The target is a bacteriocin immunity protein from Actinomycetes, or possibly one domain of it. Its site combines the N-terminal tail, neighbouring helices rich in charged residues, and a loop.

Target sequence: MNIEIEDFIDVLNEGLKKYLKQNNYSVDKSFYDQLEKKLHHELSRPFNEQLFTPTQLLNNYVQKNLNSTLRLTPFDLGEEFRSTLLRWGVAKAKFLDE

The binder is an antibody Fv with heavy (HC) and light (LC) chains, each numbered sequentially. Binder residues carry HC or LC, and all others belong to the target.

Starting design: VH: QVQLVQSGAEVKKPGSSVKVSCKASGGSSIRDAISWVRQAPGQGLEWMGWIYLVHGTPNYAQKFQGRVIITADESSNTAYMELNSLKSEDTAVYYCAKFIYERVESSGRRFWKLKVIWGQGTMVTVSS VL: DIVLTQTPLSLPVSLGDQASISCRSSQSLLQLLLPSSFHWYLQKPGQSPKLLIYKTSNRASGVPDRFSGSGSGTDFTLKISRVEAEDLGVYFCSQNVYNRPVTFGAGTKLELK

Predicted structure:
Amino acid sequence: MNIEIEDFIDVLNEGLKKYLKQNNYSVDKSFYDQLEKKLHHELSRPFNEQLFTPTQLLNNYVQKNLNSTLRLTPFDLGEEFRSTLLRWGVAKAKFLDE
Amino acid sequence: QVQLVQSGAEVKKPGSSVKVSCKASGGSSIRDAISWVRQAPGQGLEWMGWIYLVHGTPNYAQKFQGRVIITADESSNTAYMELNSLKSEDTAVYYCAKFIYERVESSGRRFWKLKVIWGQGTMVTVSS
Amino acid sequence: DIVLTQTPLSLPVSLGDQASISCRSSQSLLQLLLPSSFHWYLQKPGQSPKLLIYKTSNRASGVPDRFSGSGSGTDFTLKISRVEAEDLGVYFCSQNVYNRPVTFGAGTKLELK
Repeated sequence: MNIEIEDFIDVLNEGLKKYLKQNNYSVDKSFYDQLEKKLHHELSRPFNEQLFTPTQLLNNYVQKNLNSTLRLTPFDLGEEFRSTLLRWGVAKAKFLDE
Repeated sequence: QVQLVQSGAEVKKPGSSVKVSCKASGGSSIRDAISWVRQAPGQGLEWMGWIYLVHGTPNYAQKFQGRVIITADESSNTAYMELNSLKSEDTAVYYCAKFIYERVESSGRRFWKLKVIWGQGTMVTVSS
Repeated sequence: DIVLTQTPLSLPVSLGDQASISCRSSQSLLQLLLPSSFHWYLQKPGQSPKLLIYKTSNRASGVPDRFSGSGSGTDFTLKISRVEAEDLGVYFCSQNVYNRPVTFGAGTKLELK
């Protein structure tokens, strides 16, 4: 039973970190700090005001700040990311149906 | 140790507005949020909304949507709650509370430790 | 909104008694599949609330080990193994579910018989 948006964002960030390390991308702390800020800003909003899925947020950020040809999928980002994304999707659908 | 200091008590007429400030000592991380909670005399706690201090993103309780404005000034580490179109049932003590998250790793497990620091409260009295 | 129902609303005790306060959620916090937290606060007369237990069972800094929290899903419990005078006041349960409003229970007043 947890938590806070913080655990949610932590899983998303760790998925990207793992992908970038495995594929030999080198980024500094500033890259992750800016990403965390963008994720926190969007995912802190009510579901009906969120403009992007977590996967879209990561792709938009990576394409702008690292490699414009990257197209990340939930599979690329690992099992924990996929599980978290599924839970996010179910929660959003339930919120919008209510 | 973090402390929250709120602005002083206010007496207001119906139809007017009130703006309560909440200054937190120390700095804030992106995860730190200020929650606004009110308590009518002899009653329980009612959540009004919150704001993340660093990126300034507010969230409002449905009941107060359209009447409450929550803002933050990152440079002064201060949050504000403005309640418009005041009614007598808005008479309450208004609290701010800062939610502070610290990531702790123990035995390979991630855990977010939580501290919640409350302001002293601001009495707002609405009378005709 | 998720309604939290506290029982009892008033709990008269003698010092040294065990005390148990229940809080029931109108929706299962486990079955929502959303990030969620459940907390307990204590408000002593004339004071602001203070965090007592966070994330169901974790004692906040400075909270004595005679306080314990437990539960999951819909049913949550706060226990005090031996009530002391400083424990008197109103106890509130609270929940925060991602993208849902924060709610509080109505409070349980722990008072002397």

All structures and binding effects here come from computer prediction, not from experiment. Each variant is built on and compared with the incumbent, the best design so far.

What happens when HC I30->G in CDR-H1 is combined with HC L114->F in CDR-H3?

Prediction: The variant underperforms in silico and has no reliable pose. HC I30 rests against K37 and H40, while HC L114 has no lasting contact. Glycine removes that packing surface and may loosen the loop, but the swaps cannot be judged separately.

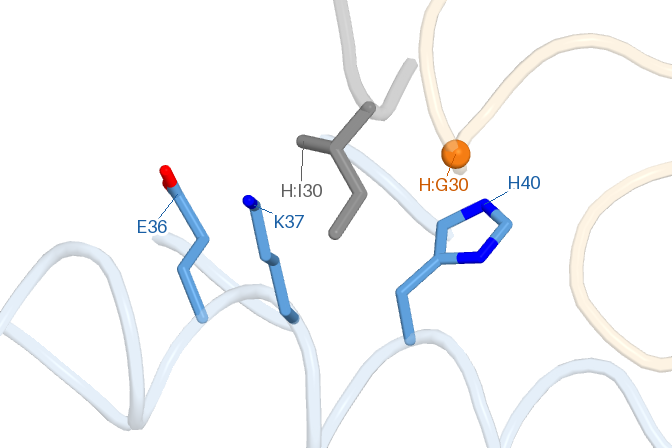
HC I30->G near target E36, K37 and H40, with the old side chain gray, the new one orange and target residues blue. Only one of the repeated predictions is pictured each time, with dashes for its possible hydrogen bonds; the text goes by what most predictions agree on, which may be fewer bonds.

How does LC R100->Y in CDR-L3 fare?

Prediction: It ties with the incumbent. Arginine forms a salt bridge with E98, which the uncharged tyrosine only grazes. Elsewhere, LC K55 gains a bridge to D7 and HC R31 loses one to E6, so the changes may cancel.

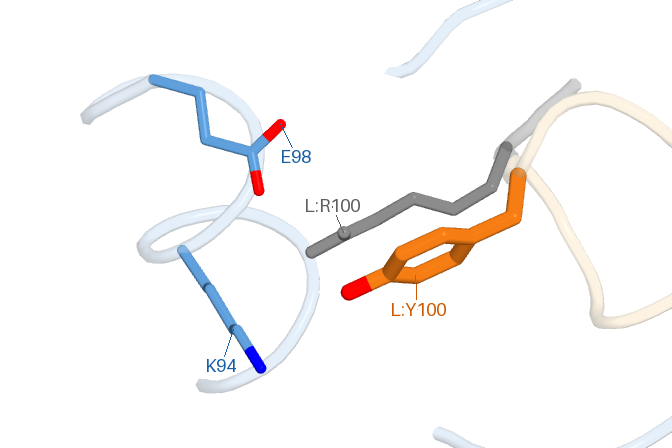
LC R100->Y near target K94 and E98.

What does LC L33->N in CDR-L1 do?

Prediction: Performance is about level. The leucine's backbone hydrogen bond to R87 gives way to glancing contact with R87, V90 and A91, suggesting that this edge of the interface contributes little.

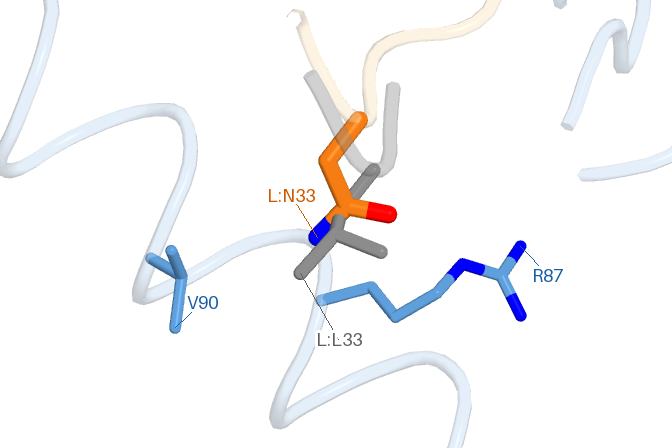
LC L33->N near target R87 and V90.

What follows from LC N99->H in CDR-L3?

Prediction: The swap underperforms in silico. Asparagine hydrogen-bonds to the backbone of R45 and F47 and lies against P46 and F47. Histidine yields no dependable pose, perhaps because its rigid ring fits this loop poorly.

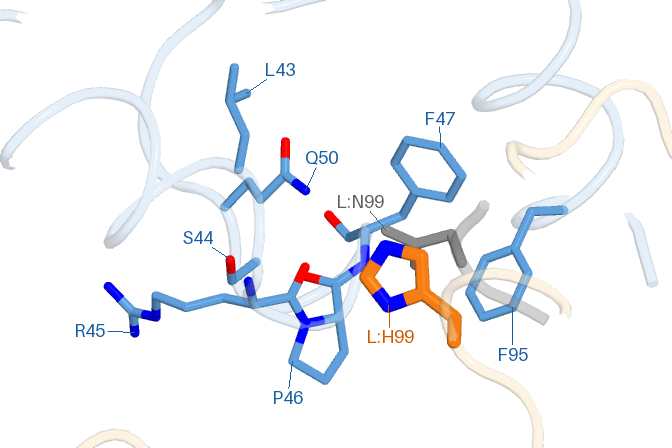
LC N99->H beside target L43 to F47 and Q50.

And HC Y101->L in CDR-H3 together with LC N99->I?

Prediction: The pair matches the incumbent, in a shifted pose. HC position 101 moves from E4 to I3 and E6. The isoleucine cannot make the amide's hydrogen bonds but covers S44 through F47, so nonpolar packing may compensate.

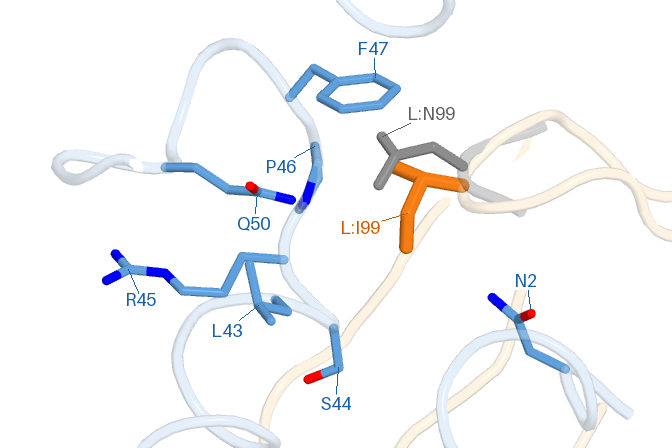
LC N99->I beside target L43 to F47 and Q50.

What about LC L34->V in CDR-L1 with LC R100->P?

Prediction: This variant underperforms heavily in silico, with no trustworthy pose. In the incumbent, LC L34 touches A91 and LC R100 pairs with E98. Valine has less reach, and proline removes the charge and constrains the backbone. Either could be responsible.

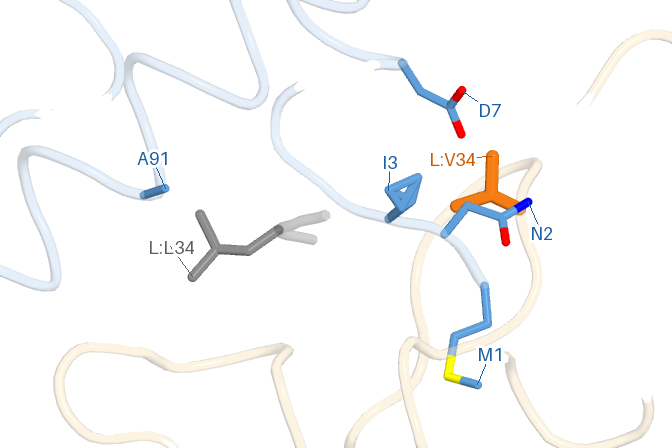
LC L34->V, laid onto the earlier design's pose, near target I3, D7 and A91.

How does HC L114->F do alongside LC S36->R in CDR-L1?

Prediction: Together they underperform in silico, leaving the pose uncertain. LC S36 bonds backbone to backbone with I3, an arrangement that bulky arginine might disturb. HC L114 has no regular target partner, and its swap's share is unknown.

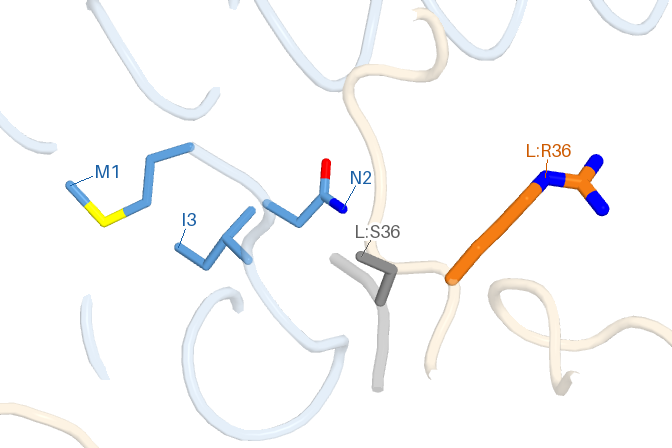
LC S36->R near target M1, N2 and I3.

What comes of HC I30->Y?

Prediction: It outperforms the incumbent in silico and replaces it. Tyrosine keeps the contacts with K37 and H40, extends to E36 and hydrogen-bonds to it. A ring with a polar tip seems suited to this charged helix, even though HC R31 loses its salt bridges to E6 and E36.

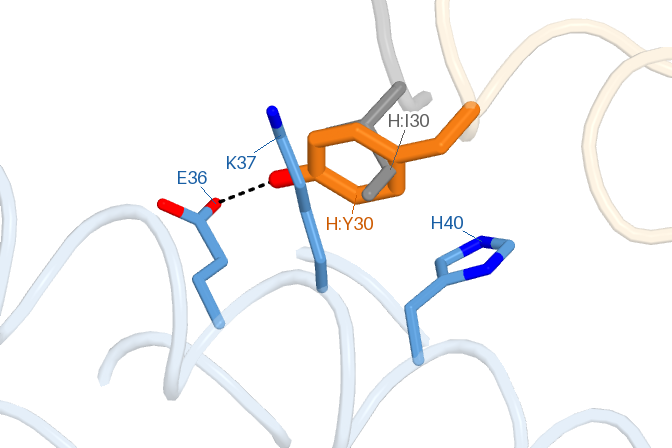
HC I30->Y near target E36, K37 and H40.

How do HC H55->L in CDR-H2 and LC S37->R in CDR-L1 fare together?

Prediction: They underperform by a wide margin in silico, and no convincing pose emerges. HC H55 hydrogen-bonds to H40 and leans on H40 and H41, while LC S37 hydrogen-bonds to E4. Leucine cannot make the first bond and arginine may be too long for the second, though neither swap is isolated.

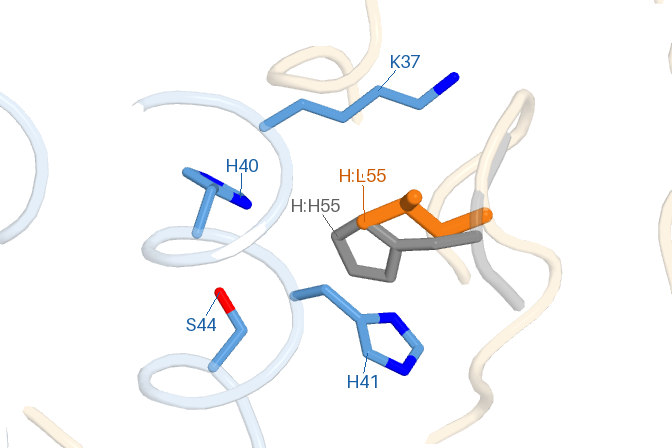
HC H55->L near target K37, H40, H41 and S44.

What about HC H55->Q alone?

Prediction: The result is essentially unchanged. Glutamine retains the hydrogen bond to H40 and the contact with H41, so an amide can apparently stand in for the ring.

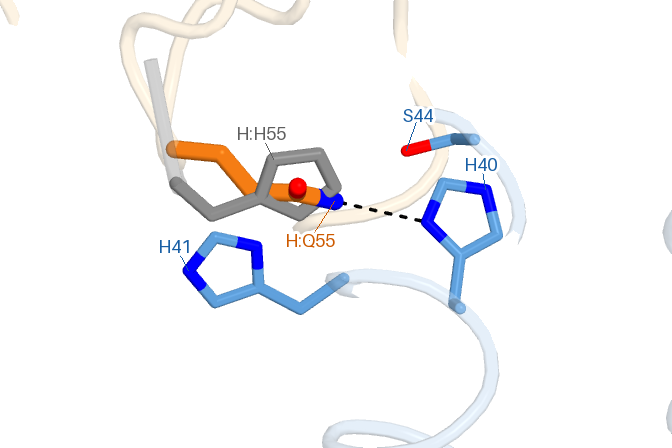
HC H55->Q near target H40, H41 and S44.

What happens with LC L33->R plus LC N99->Q?

Prediction: The variant strongly outperforms in silico and becomes the incumbent. LC position 33 leaves R87 and just brushes E80. Glutamine preserves asparagine's backbone bonds to R45 and F47 and its packing against P46 and F47. Nearby in CDR-L1, LC S28, LC L30 and LC Q31 gain hydrogen bonds to N2. That new hold on the tail may explain the gain, but neither swap can claim it alone.

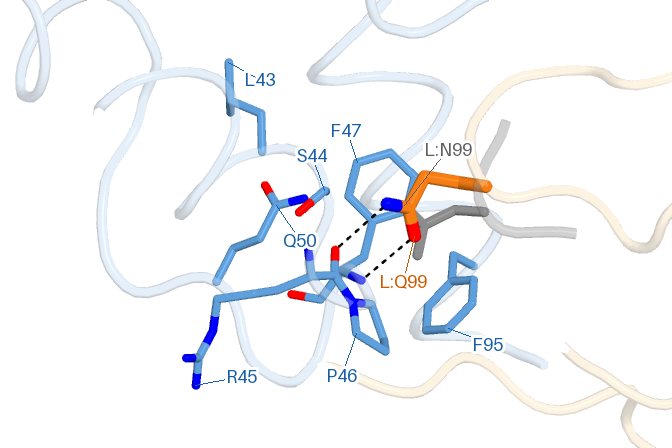
LC N99->Q beside target L43 to F47 and Q50.

What does LC L29->Y in CDR-L1 bring?

Prediction: It underperforms in silico. Leucine only skims N2, and tyrosine finds no stable partner. The pose shifts and the neighbouring CDR-L1 hydrogen bonds to N2 disappear, suggesting that the ring disturbs the loop.

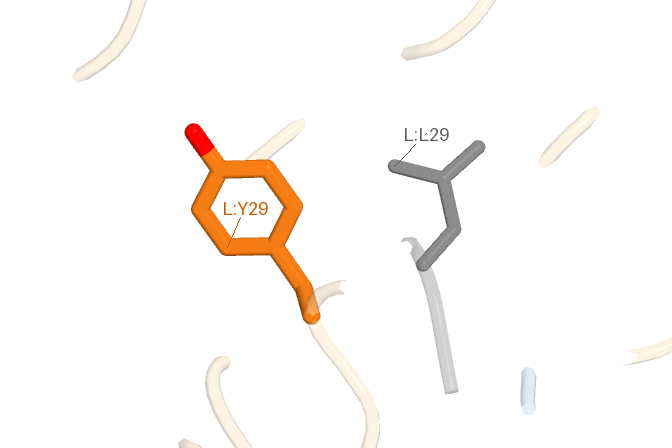
LC L29->Y, with the old binder laid onto the new pose and no target residue close enough to draw.

How does HC H55->Y compare?

Prediction: The tyrosine variant underperforms in silico. It keeps histidine's bond to H40 and adds bonds to the backbone of K37 and H41, while LC L34 loses touch with I3. These contacts do not readily explain the drop.

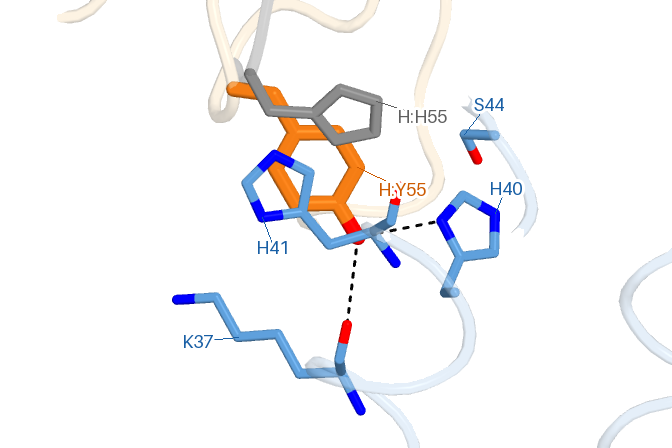
HC H55->Y near target K37, H40, H41 and S44.

What is the effect of LC V97->Y in CDR-L3?

Prediction: This swap outperforms in silico and gives a new incumbent. Valine touches N2, whereas the larger ring covers both N2 and I3. LC R100 gains a hydrogen bond to N2 and LC Q99 one to the L43 backbone. Fuller coverage of the tail plausibly outweighs the contacts that LC Q31 and LC L34 give up there.

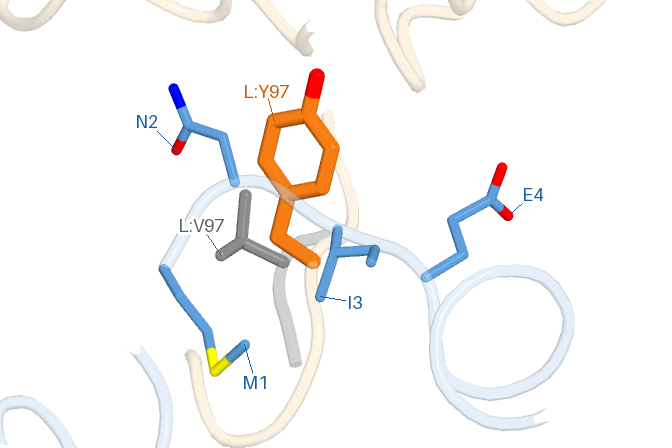
LC V97->Y near target M1, N2, I3 and E4.

And LC S28->Y in CDR-L1?

Prediction: In silico, it underperforms severely. The serine's backbone bond to N2 is lost, as is that of LC L30, and tyrosine makes no lasting contact. Because these bonds use the main chain, the ring probably acts by displacing the loop.

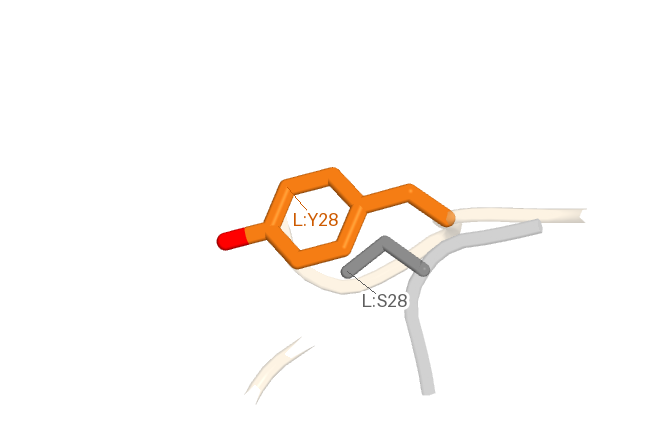
LC S28->Y, with the old binder laid onto the new pose and no target residue close enough to draw.

What does HC P58->K in CDR-H2 change?

Prediction: The variant draws level, so the incumbent stays. Proline and lysine both sit at the fringe of P46, and a new hydrogen bond from HC T57 to S44 brings no evident benefit.

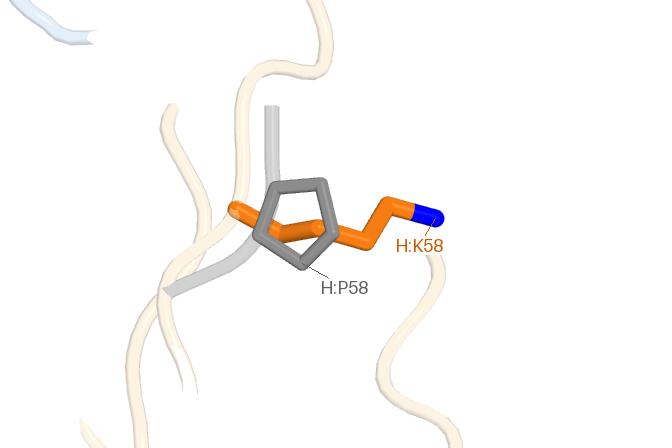
HC P58->K, with no target residue close enough to draw.

The best design overall carries HC I30->Y, LC L33->R, LC N99->Q and LC V97->Y. It far outperforms the start in silico, with a confidently predicted interface.

Final design: VH: QVQLVQSGAEVKKPGSSVKVSCKASGGSSYRDAISWVRQAPGQGLEWMGWIYLVHGTPNYAQKFQGRVIITADESSNTAYMELNSLKSEDTAVYYCAKFIYERVESSGRRFWKLKVIWGQGTMVTVSS VL: DIVLTQTPLSLPVSLGDQASISCRSSQSLLQLRLPSSFHWYLQKPGQSPKLLIYKTSNRASGVPDRFSGSGSGTDFTLKISRVEAEDLGVYFCSQNYYQRPVTFGAGTKLELK

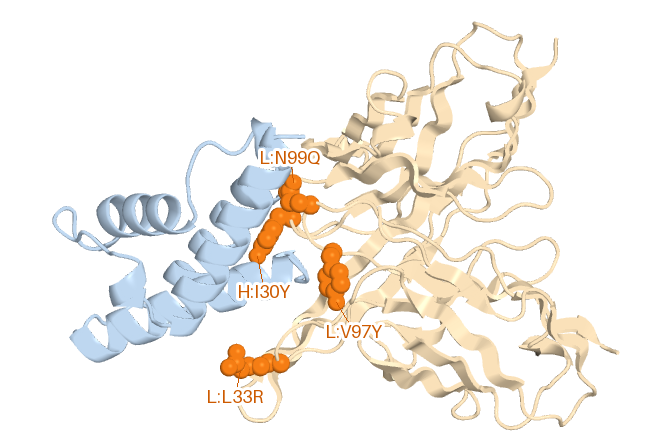
The final complex, with the target pale blue, the binder pale orange and side chains that differ from the start as orange spheres.

The predictions favor a binder that holds the target's tail, helices and loop together. At N2 and I3, they favor aromatic cover from LC Y97 and backbone hydrogen bonds from CDR-L1. LC Y98 spans the nonpolar I5, F8, L43 and F47, while an amide at LC position 99, glutamine in the best design, bonds to the backbone around R45 and F47. Along E36 to H41, they favor tyrosine at HC position 30 and a modestly sized hydrogen-bonding residue, histidine or glutamine, at HC position 55.

The acidic D10 and E36 pair with HC R103 and HC R110, and E4 with LC K55, although none of these binder residues is varied. The swaps to avoid are tyrosine at LC position 28, LC position 29 or HC position 55, and histidine at LC position 99. Arginine at LC position 36 or 37 and proline at LC position 100 are suspect, but appear only alongside other swaps.